The target is a peptidase C39-like domain-containing protein from Burkholderia.

Target sequence: MVDVRLNVGLVDQSGVKMTKSGSKEVKNACWYAAACMVSYYFRPGPRRGIPKLWQADRGLPEARILELCAAEGLVPLDQPDKITPEWLAAVLTDSGPIWAAGHFLDEPGHVIVITGIQHSVVHYNDPEGPPARTMLLGTLDSGRWKPDGLLVKDPSRY

Starting minibinder sequence: MTPKESALLDLRILAADNLDFHVEANRNSDPEETARKRAEFKKRFDKAISDFDQGKISLAEAERQATEVVISVNRAA

Predicted starting complex, target first:
């Protein structure tokens, strides 16, 4: 049985201007807040490069994930065909929290930060809150985008 | 451990973590109200797990029910 837990502070999306329709603006900023969570785990402080990609009322298209990687010092994981508890635990241990895009929480393009795993229960931060969320590993495995939907901090760019 | 036994363990772990989060989020509340809310959440989680065990709902639906209880309480507060 694997058991890995990282202490990843939740970054809320307070930098995103809420409209009266609100929830769409919050959803569209999840990629930014998640990138902050990953970066702040290693080095607290101001974001690098985010202003070039950030548009207050817009999400990040899947095609632009590699631009995010270049801007924020993230790298895509080499994703297995099926995520196992052991693989996920090793990534969390070796590389830290995981920026994860996919079909999560009934949203086809949502971004979360994976923070831990116990047996096959995945712990994550949702940028919309609340903190300390969980999902089953099968849900993560089926929902994640490929090939570039799982990112970790590039160790050369701490 | 069978696949069903493994899934039941996972649901119990998930439910326990969600229950612990709610208690922590409400630790400044009146002790009687905190105990009542904890019991209410446990009842809902136990029902979802039991419904899955009895074949009344899928694993994905049991996960969804446990997740939505946590979301709804936090947004309503």
């Amino acid at each position: 049985m694997v058991d890995v837990r990282l202490n990843v502070g939740l970054v809320d999306q307070s930098g995103v201007k809420m409209t009266k329709s609100g929830s769409k603006e919050v959803k569209n900023a999840c990629w930014y807040a998640a990138a902050c969570m990953v970066s702040y785990y290693f080095r607290p402080g101001p974001r690098r490069g985010i202003p070039k990609l950030w548009q207050a009322d817009r999400g990040l298209p899947e095609a632009r994930i590699l631009e995010l990687c270049a801007a924020e010092g993230l790298v895509p994981l080499d994703q297995p065909d099926k995520i196992t508890p052991e693989w996920l635990a090793a990534v969390l241990t070796d590389s830290g929290p995981i920026w994860a895009a996919g079909h999560f929480l009934d949203e086809p393009g949502h971004v979360i930060v994976i923070t831990g795993i116990q047996h096959s229960v995945v712990h994550y931060n949702d940028p919309e809150g609340p903190p300390a969320r969980t999902m089953l590993l099968g849900t993560l495995d089926s929902g994640r985008w490929k090939p570039d939907g799982l990112l970790v901090k590039d160790p050369s760019r701490y | 451990m069978t696949p069903k036994e493994s899934a039941l363990l996972d649901l119990r772990i998930l439910a326990a973590d969600n229950l612990d989060f709610h208690v922590e989020a409400n630790r400044n509340s009146d002790p009687e109200e905190t105990a009542r809310k904890r019991a209410e959440f446990k009842k809902r989680f136990d029902k979802a797990i039991s419904d899955f065990d009895q074949g009344k709902i899928s694993l994905a639906e049991a996960e969804r029910q446990a997740t939505e209880v946590v979301i709804s309480v936090n947004r309503a507060a």

All structures and outcomes below are computed predictions, and none has been tested by experiment.

The starting design, which serves as the initial reference, first receives D10E. Asp10, in binder helix 1, hydrogen-bonds to target His119 and the backbone of Ser120, and packs against Ser120 and Val121. With this mutation, predicted binding drops sharply. The variant has no reliable placement on the target. Glutamate keeps the charge but is longer by a methylene, which probably carries the carboxylate past its hydrogen-bonding partners.

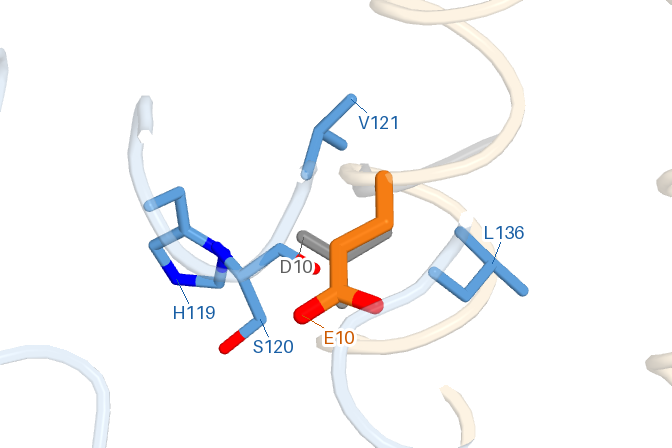
D10E laid onto the reference pose near target His119, Ser120 and Val121, with the old side chain gray, the new one orange and target residues blue. The close-ups each come from a single predicted structure, whose polar contacts are dashed; the text goes by what most predictions agree on, which may be fewer bonds.

K43A shortens a lysine in binder helix 2 that has no stable contact with the target. The variant's predicted affinity comes out ahead of the reference. Ala43 also stays clear of the target, but binder Ile71 now packs on target Pro130 in place of binder Asn74, and binder Leu14 loses contact with target Thr134. The benefit seems indirect, perhaps arising from alanine's strong preference for helices. K43A becomes the reference, and later designs carry it.

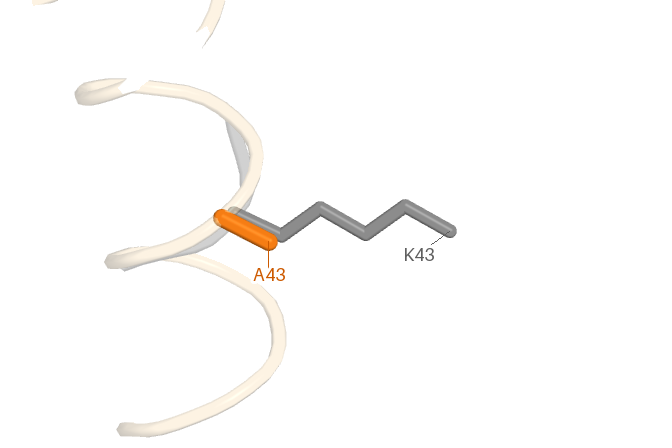
K43A, with no target residue close enough to be drawn.

E63R reverses a charge in binder helix 3, where Glu63 hydrogen-bonds to target Thr139 and the backbone of Leu136 and packs against both residues. The predicted effect on binding is strongly unfavorable. No convincing complex emerges. A carboxylate accepts hydrogen bonds, whereas arginine's side chain donates them, so the likely cost is the loss of an acceptor facing the target backbone.

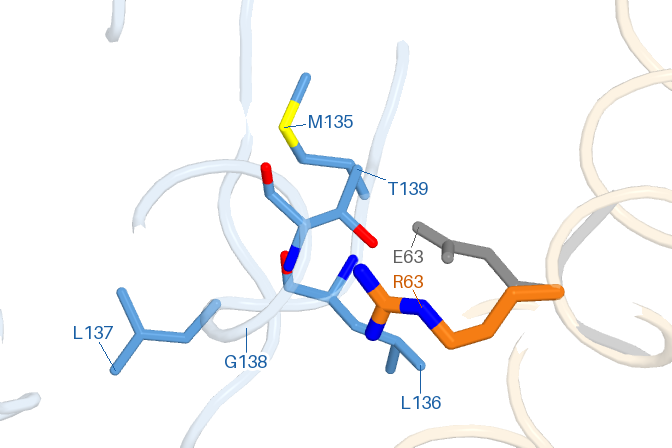
E63R laid onto the reference pose beside target Met135, Leu136 and Thr139.

L14Q alters binder helix 1 where Leu14 rests on target Val121, Met135 and Leu136. Introduced into the reference, it is a major setback for predicted binding. The variant's position on the target is uncertain. Glutamine is close to leucine in size, but its amide needs hydrogen-bonding partners that this largely nonpolar patch may not supply.

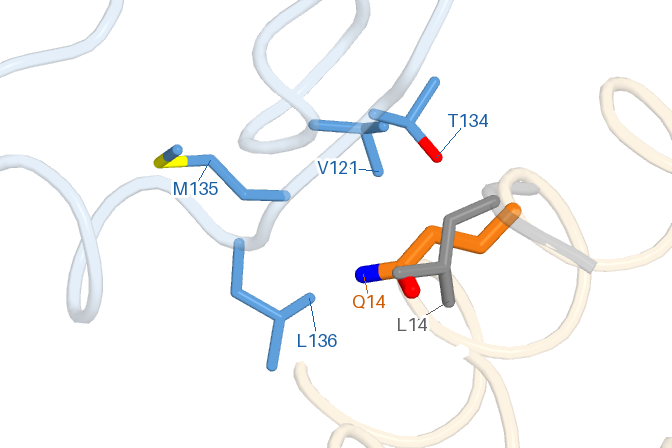
L14Q laid onto the reference pose against target Val121, Thr134, Met135 and Leu136.

L59A trims Leu59 of binder helix 3, which packs on target Leu136. Modelled binding falls steeply, and no dependable pose is found. Alanine probably cannot reach Leu136, leaving that hydrophobic side chain less well covered in the reference arrangement.

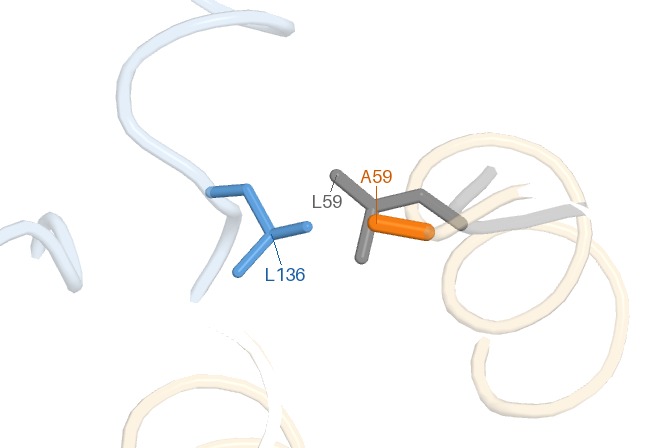
L59A next to target Leu136.

E63K puts lysine in place of the glutamate that hydrogen-bonds to target Thr139 and the Leu136 backbone. Its expected affinity falls far behind that of the reference. As with arginine, the binder does not settle at a well-defined site. Lysine is slimmer, but it too is positive and unable to accept a hydrogen bond, so the bulk of arginine is unlikely to be the whole explanation for E63R.

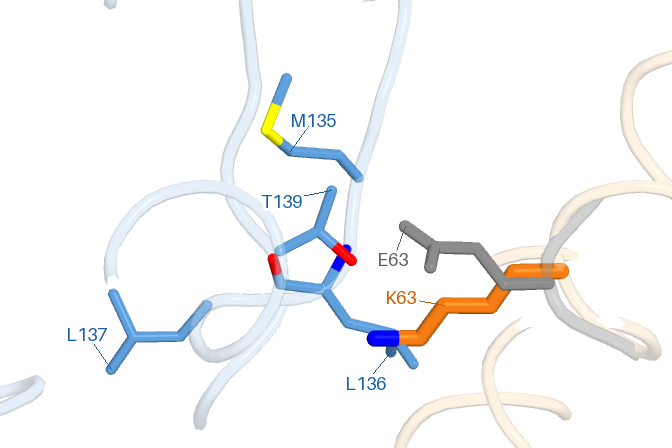
E63K laid onto the reference pose near target Met135, Leu136 and Thr139.

D10V exchanges the aspartate that engages target His119, Ser120 and Val121 for a small, branched hydrophobic residue. Its computed effect on binding is highly unfavorable, and the complex is left poorly defined. Valine is about the size of aspartate but has no polar group to offer the histidine or the serine backbone. Matching the size alone appears insufficient.

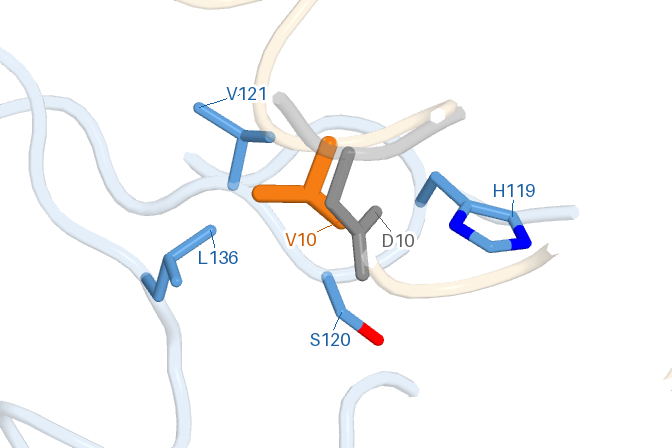
D10V laid onto the reference pose beside target His119, Ser120 and Val121.

D10Y places an aromatic ring at the same binder position, where aspartate hydrogen-bonds to the target's His119–Ser120 loop. The mutation is a large step backward for predicted binding. The variant cannot be positioned with confidence. Tyrosine does have a hydrogen-bonding hydroxyl, but it sits at the far end of the ring, probably well beyond the spot the carboxylate occupies.

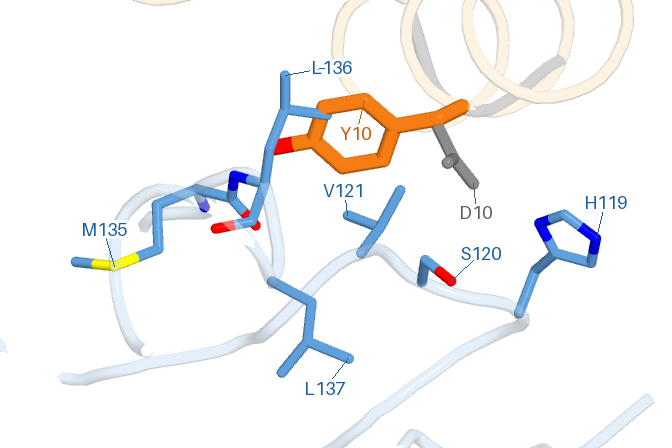
D10Y laid onto the reference pose among target His119, Ser120, Val121, Met135 and Leu136.

L59F enlarges the binder side chain that lies against target Leu136. Predicted binding drops heavily, with no trustworthy pose for the variant. Phenylalanine preserves the hydrophobic character, but its rigid ring may not fit the space leucine fills. Together with L59A, this suggests that size and shape matter here, whether for meeting the target or for packing the binder's own helices.

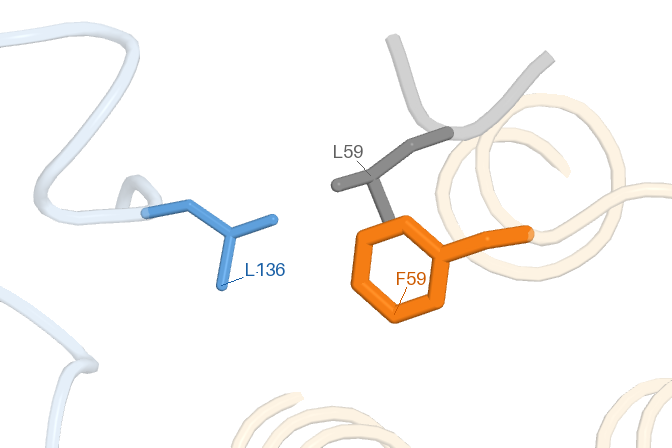
L59F next to target Leu136.

S6F changes Ser6, near the start of binder helix 1, which only grazes target His119. The modelled affinity of this variant trails the reference by a wide margin. No clear binding arrangement results. So light a contact does not itself explain the loss, but a phenyl ring might crowd His119 and disturb the hydrogen bonds of binder Asp10, one helical turn away.

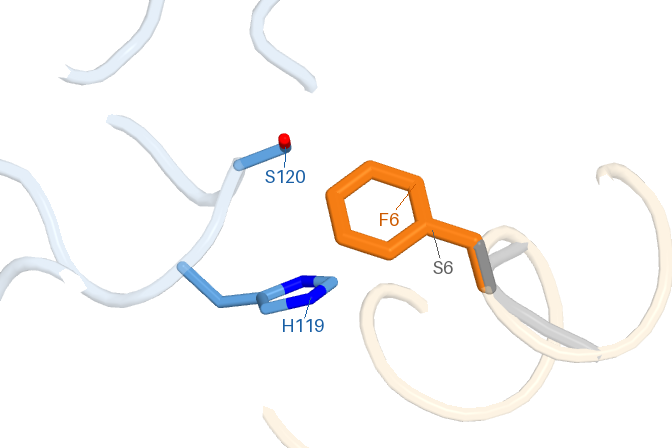
S6F laid onto the reference pose near target His119 and Ser120.

D10L substitutes leucine for the aspartate that bonds to target His119 and the Ser120 backbone and touches Val121. The expected effect on binding is severely unfavorable. Again the binder has no reliable placement. Leucine branches at the same carbon as aspartate and is a fair mimic of its shape, which points to the polar carboxylate as the missing feature.

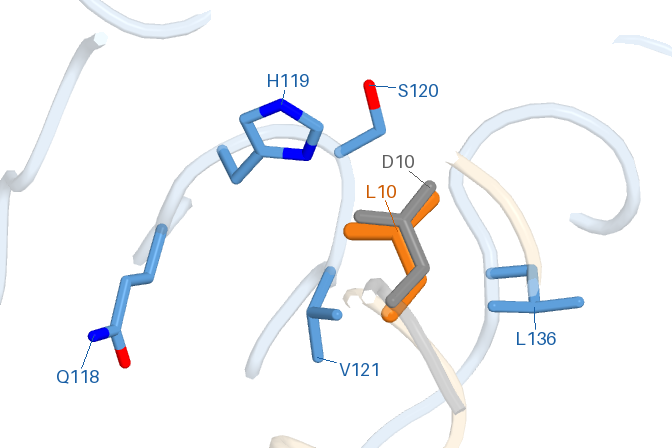
D10L laid onto the reference pose near target Gln118, His119, Ser120 and Val121.

E63V replaces the glutamate that packs and hydrogen-bonds at target Leu136 and Thr139 with a short nonpolar residue. Introduced into the reference, it sets predicted binding back substantially, and the pose becomes uncertain. Because valine is neutral, an added positive charge cannot account for all the losses at position 63. What arginine, lysine and valine share is the absence of an acceptor group, making the lost hydrogen bonds the simplest explanation.

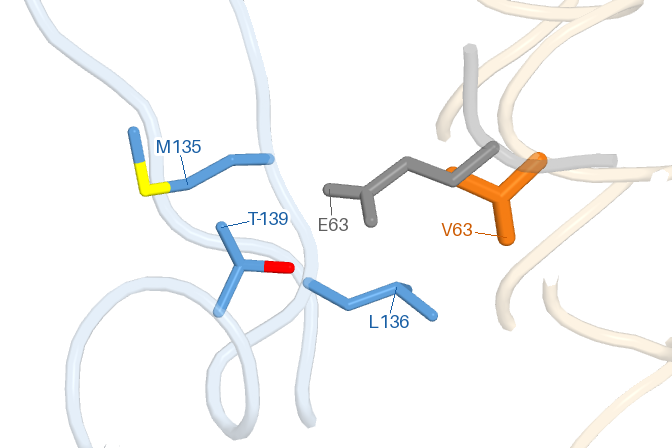
E63V beside target Met135, Leu136 and Thr139.

V23T swaps a methyl for a hydroxyl in binder helix 1, at a position with no persistent target contact. Computed binding drops. Thr23 likewise stays off the target, while binder Leu14 regains target Thr134 and binder Ile71 loses target Pro130. These changes reverse part of the rearrangement seen with K43A, although the contacts do not show how position 23 brings them about.

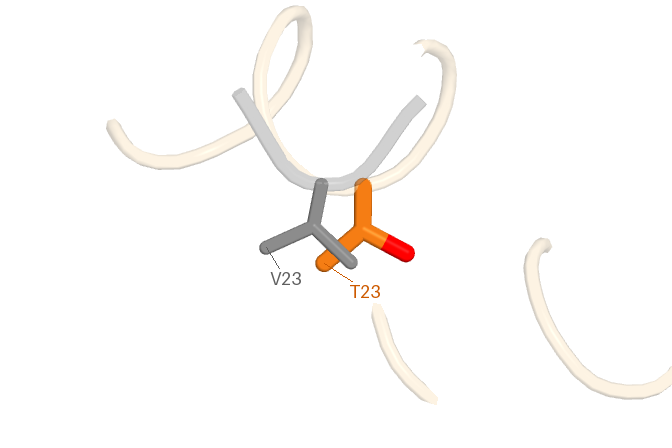
V23T, with no target residue near enough to be shown.

L14A cuts back the leucine that covers target Val121, Met135 and Leu136. Set against the reference, its predicted affinity comes out far behind. The variant yields no credible pose. Alanine is nonpolar and suits a helix, so the probable problem is that a lone methyl group leaves the patch underfilled when the binder sits as it does in the reference.

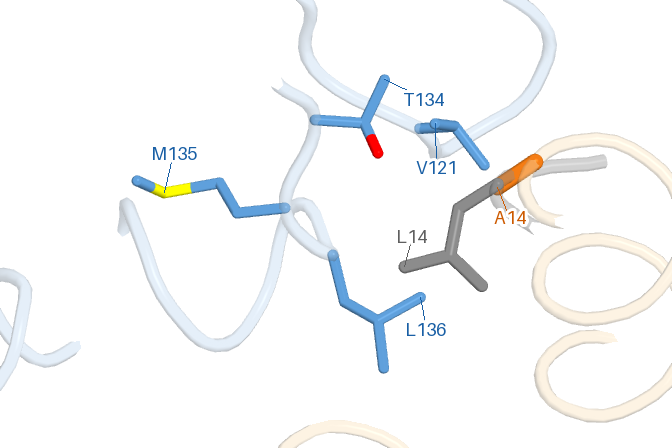
L14A laid onto the reference pose facing target Val121, Thr134, Met135 and Leu136.

I71P introduces proline into binder helix 3, where Ile71 packs on target Pro130. The modelled effect on binding is unfavorable. Pro71 makes no lasting contact with the target, so this hydrophobic pairing is lost. Proline also lacks the backbone amide hydrogen that a helix uses, and local distortion may add to the cost.

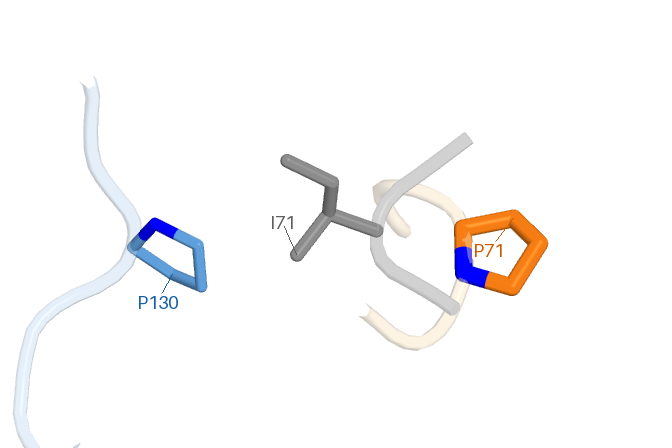
I71P near target Pro130.

L14P puts proline into binder helix 1, replacing the leucine that contacts target Val121, Met135 and Leu136. For predicted binding, this is a roughly neutral change. Pro14 keeps only the contact with Val121, and the binder shifts on the target. Binder Asn18 gains a hydrogen bond to target Arg133, binder Phe21 packs on that arginine, and binder Val70 reaches target Leu105. Meanwhile, binder Asp17 loses its hydrogen bond to target His123, and binder Phe21 and Leu59 part from target Pro131 and Leu136, respectively.

The new contacts seem to offset the lost ones. Leucine is thus replaceable when the binder finds another way to sit, which the glutamine and alanine variants apparently do not. The reference remains K43A.

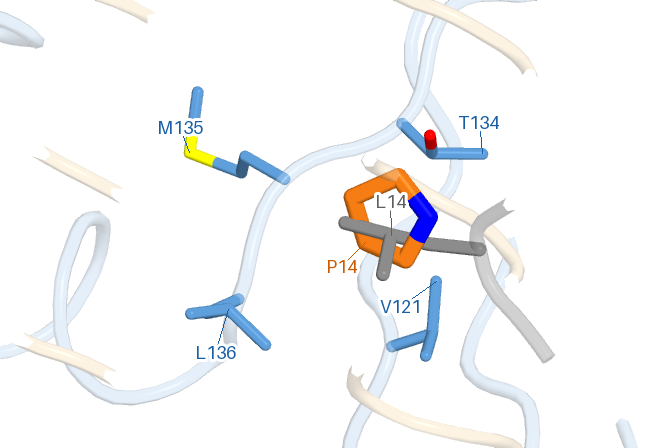
L14P beside target Val121, Thr134, Met135 and Leu136.

D10F places phenylalanine where Asp10 hydrogen-bonds to target His119 and the Ser120 backbone. Binding is predicted to fall sharply, and the variant has no well-supported pose. The ring is both bulky and unable to reproduce those bonds. Along with the glutamate, valine, tyrosine and leucine variants, it suggests that this site needs a polar acceptor held close to the helix.

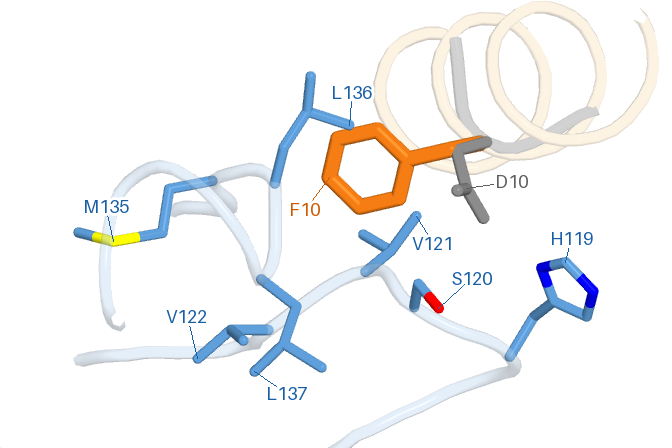
D10F laid onto the reference pose among target His119, Ser120, Val121, Met135 and Leu136.

V73I adds a methylene to Val73 of binder helix 3, which has no regular contact with the target. The variant's predicted affinity comes out far ahead of the reference. Ile73 does not engage the target either, but the pose shifts. Binder Ser6 now hydrogen-bonds to target His119, binder Asp10 also packs against that histidine, and binder Leu14 recovers target Thr134. Lost are the packing of binder Asp10 on target Val121, the hydrogen bond from binder Asp17 to target His123, and the contact of binder Phe21 with target Pro131.

Isoleucine favors helices more than valine and may pack better within the binder, changing how it meets the target, though the contacts do not establish this. The mutation is retained.

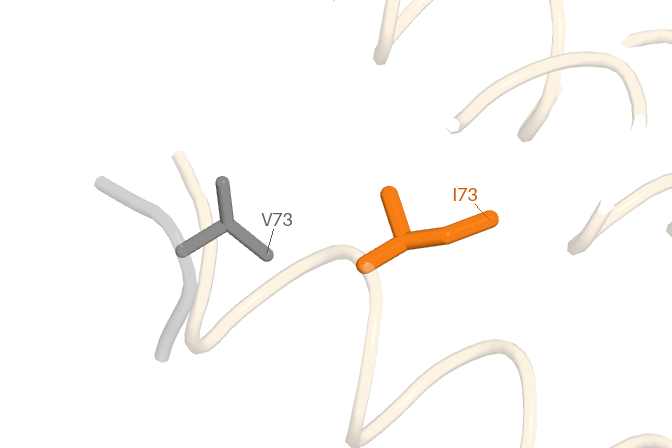
V73I with the previous binder laid onto the new pose and no target residue close enough to be drawn.

The best design overall is K43A+V73I, which has a confidently modelled interface and is predicted to bind far better than the starting design.

Final sequence: MTPKESALLDLRILAADNLDFHVEANRNSDPEETARKRAEFKARFDKAISDFDQGKISLAEAERQATEVVISINRAA

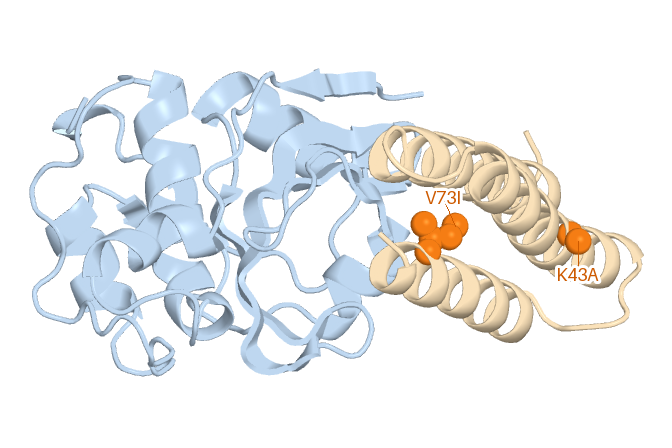
The whole final complex, with the target pale blue, the binder pale orange and the side chains of K43A+V73I as orange spheres.

For this target, the predictions favor a helix that combines short polar side chains at the His119–Ser120 loop with hydrophobic packing on the adjacent strands. Binder Asp10 should stay, since a longer acid, aliphatic residues and aromatic rings all fare much worse. Position 6 is best kept small and polar, as Ser6 bonds to target His119 in the final complex, with binder Leu9 packing on the same histidine. Binder Leu14 covers target Val121, Thr134, Met135 and Leu136, flanked by binder Ile13 on target Gln118 and Val121. Glutamine and alanine are disfavored at position 14, and proline only breaks even, in a different pose. Farther along, binder Asp17 and Asn18 meet target Thr134, and binder Phe21 lies on target Pro130 and Arg133, though these positions are untested by mutation.

In helix 3, the predictions favor leucine at position 59 over a smaller or aromatic residue, and glutamate at 63 over a basic residue or valine. Both preferences come from the earlier pose: in the final complex, Glu63 only packs on target Leu136 and Leu59 has no steady contact. Binder Ile71, where proline is best avoided, ends up against target Leu105 and Asp106, and binder Asn74 against target Arg133. Binder Glu68 lies near the like charge of target Asp106, a possible weakness that remains untested. Away from the interface, the predictions favor valine over threonine at 23, alanine at 43 and isoleucine at 73. Both retained mutations lie outside the contact surface, suggesting that this target is best served by preserving the key contact residues while refining the helices that support them.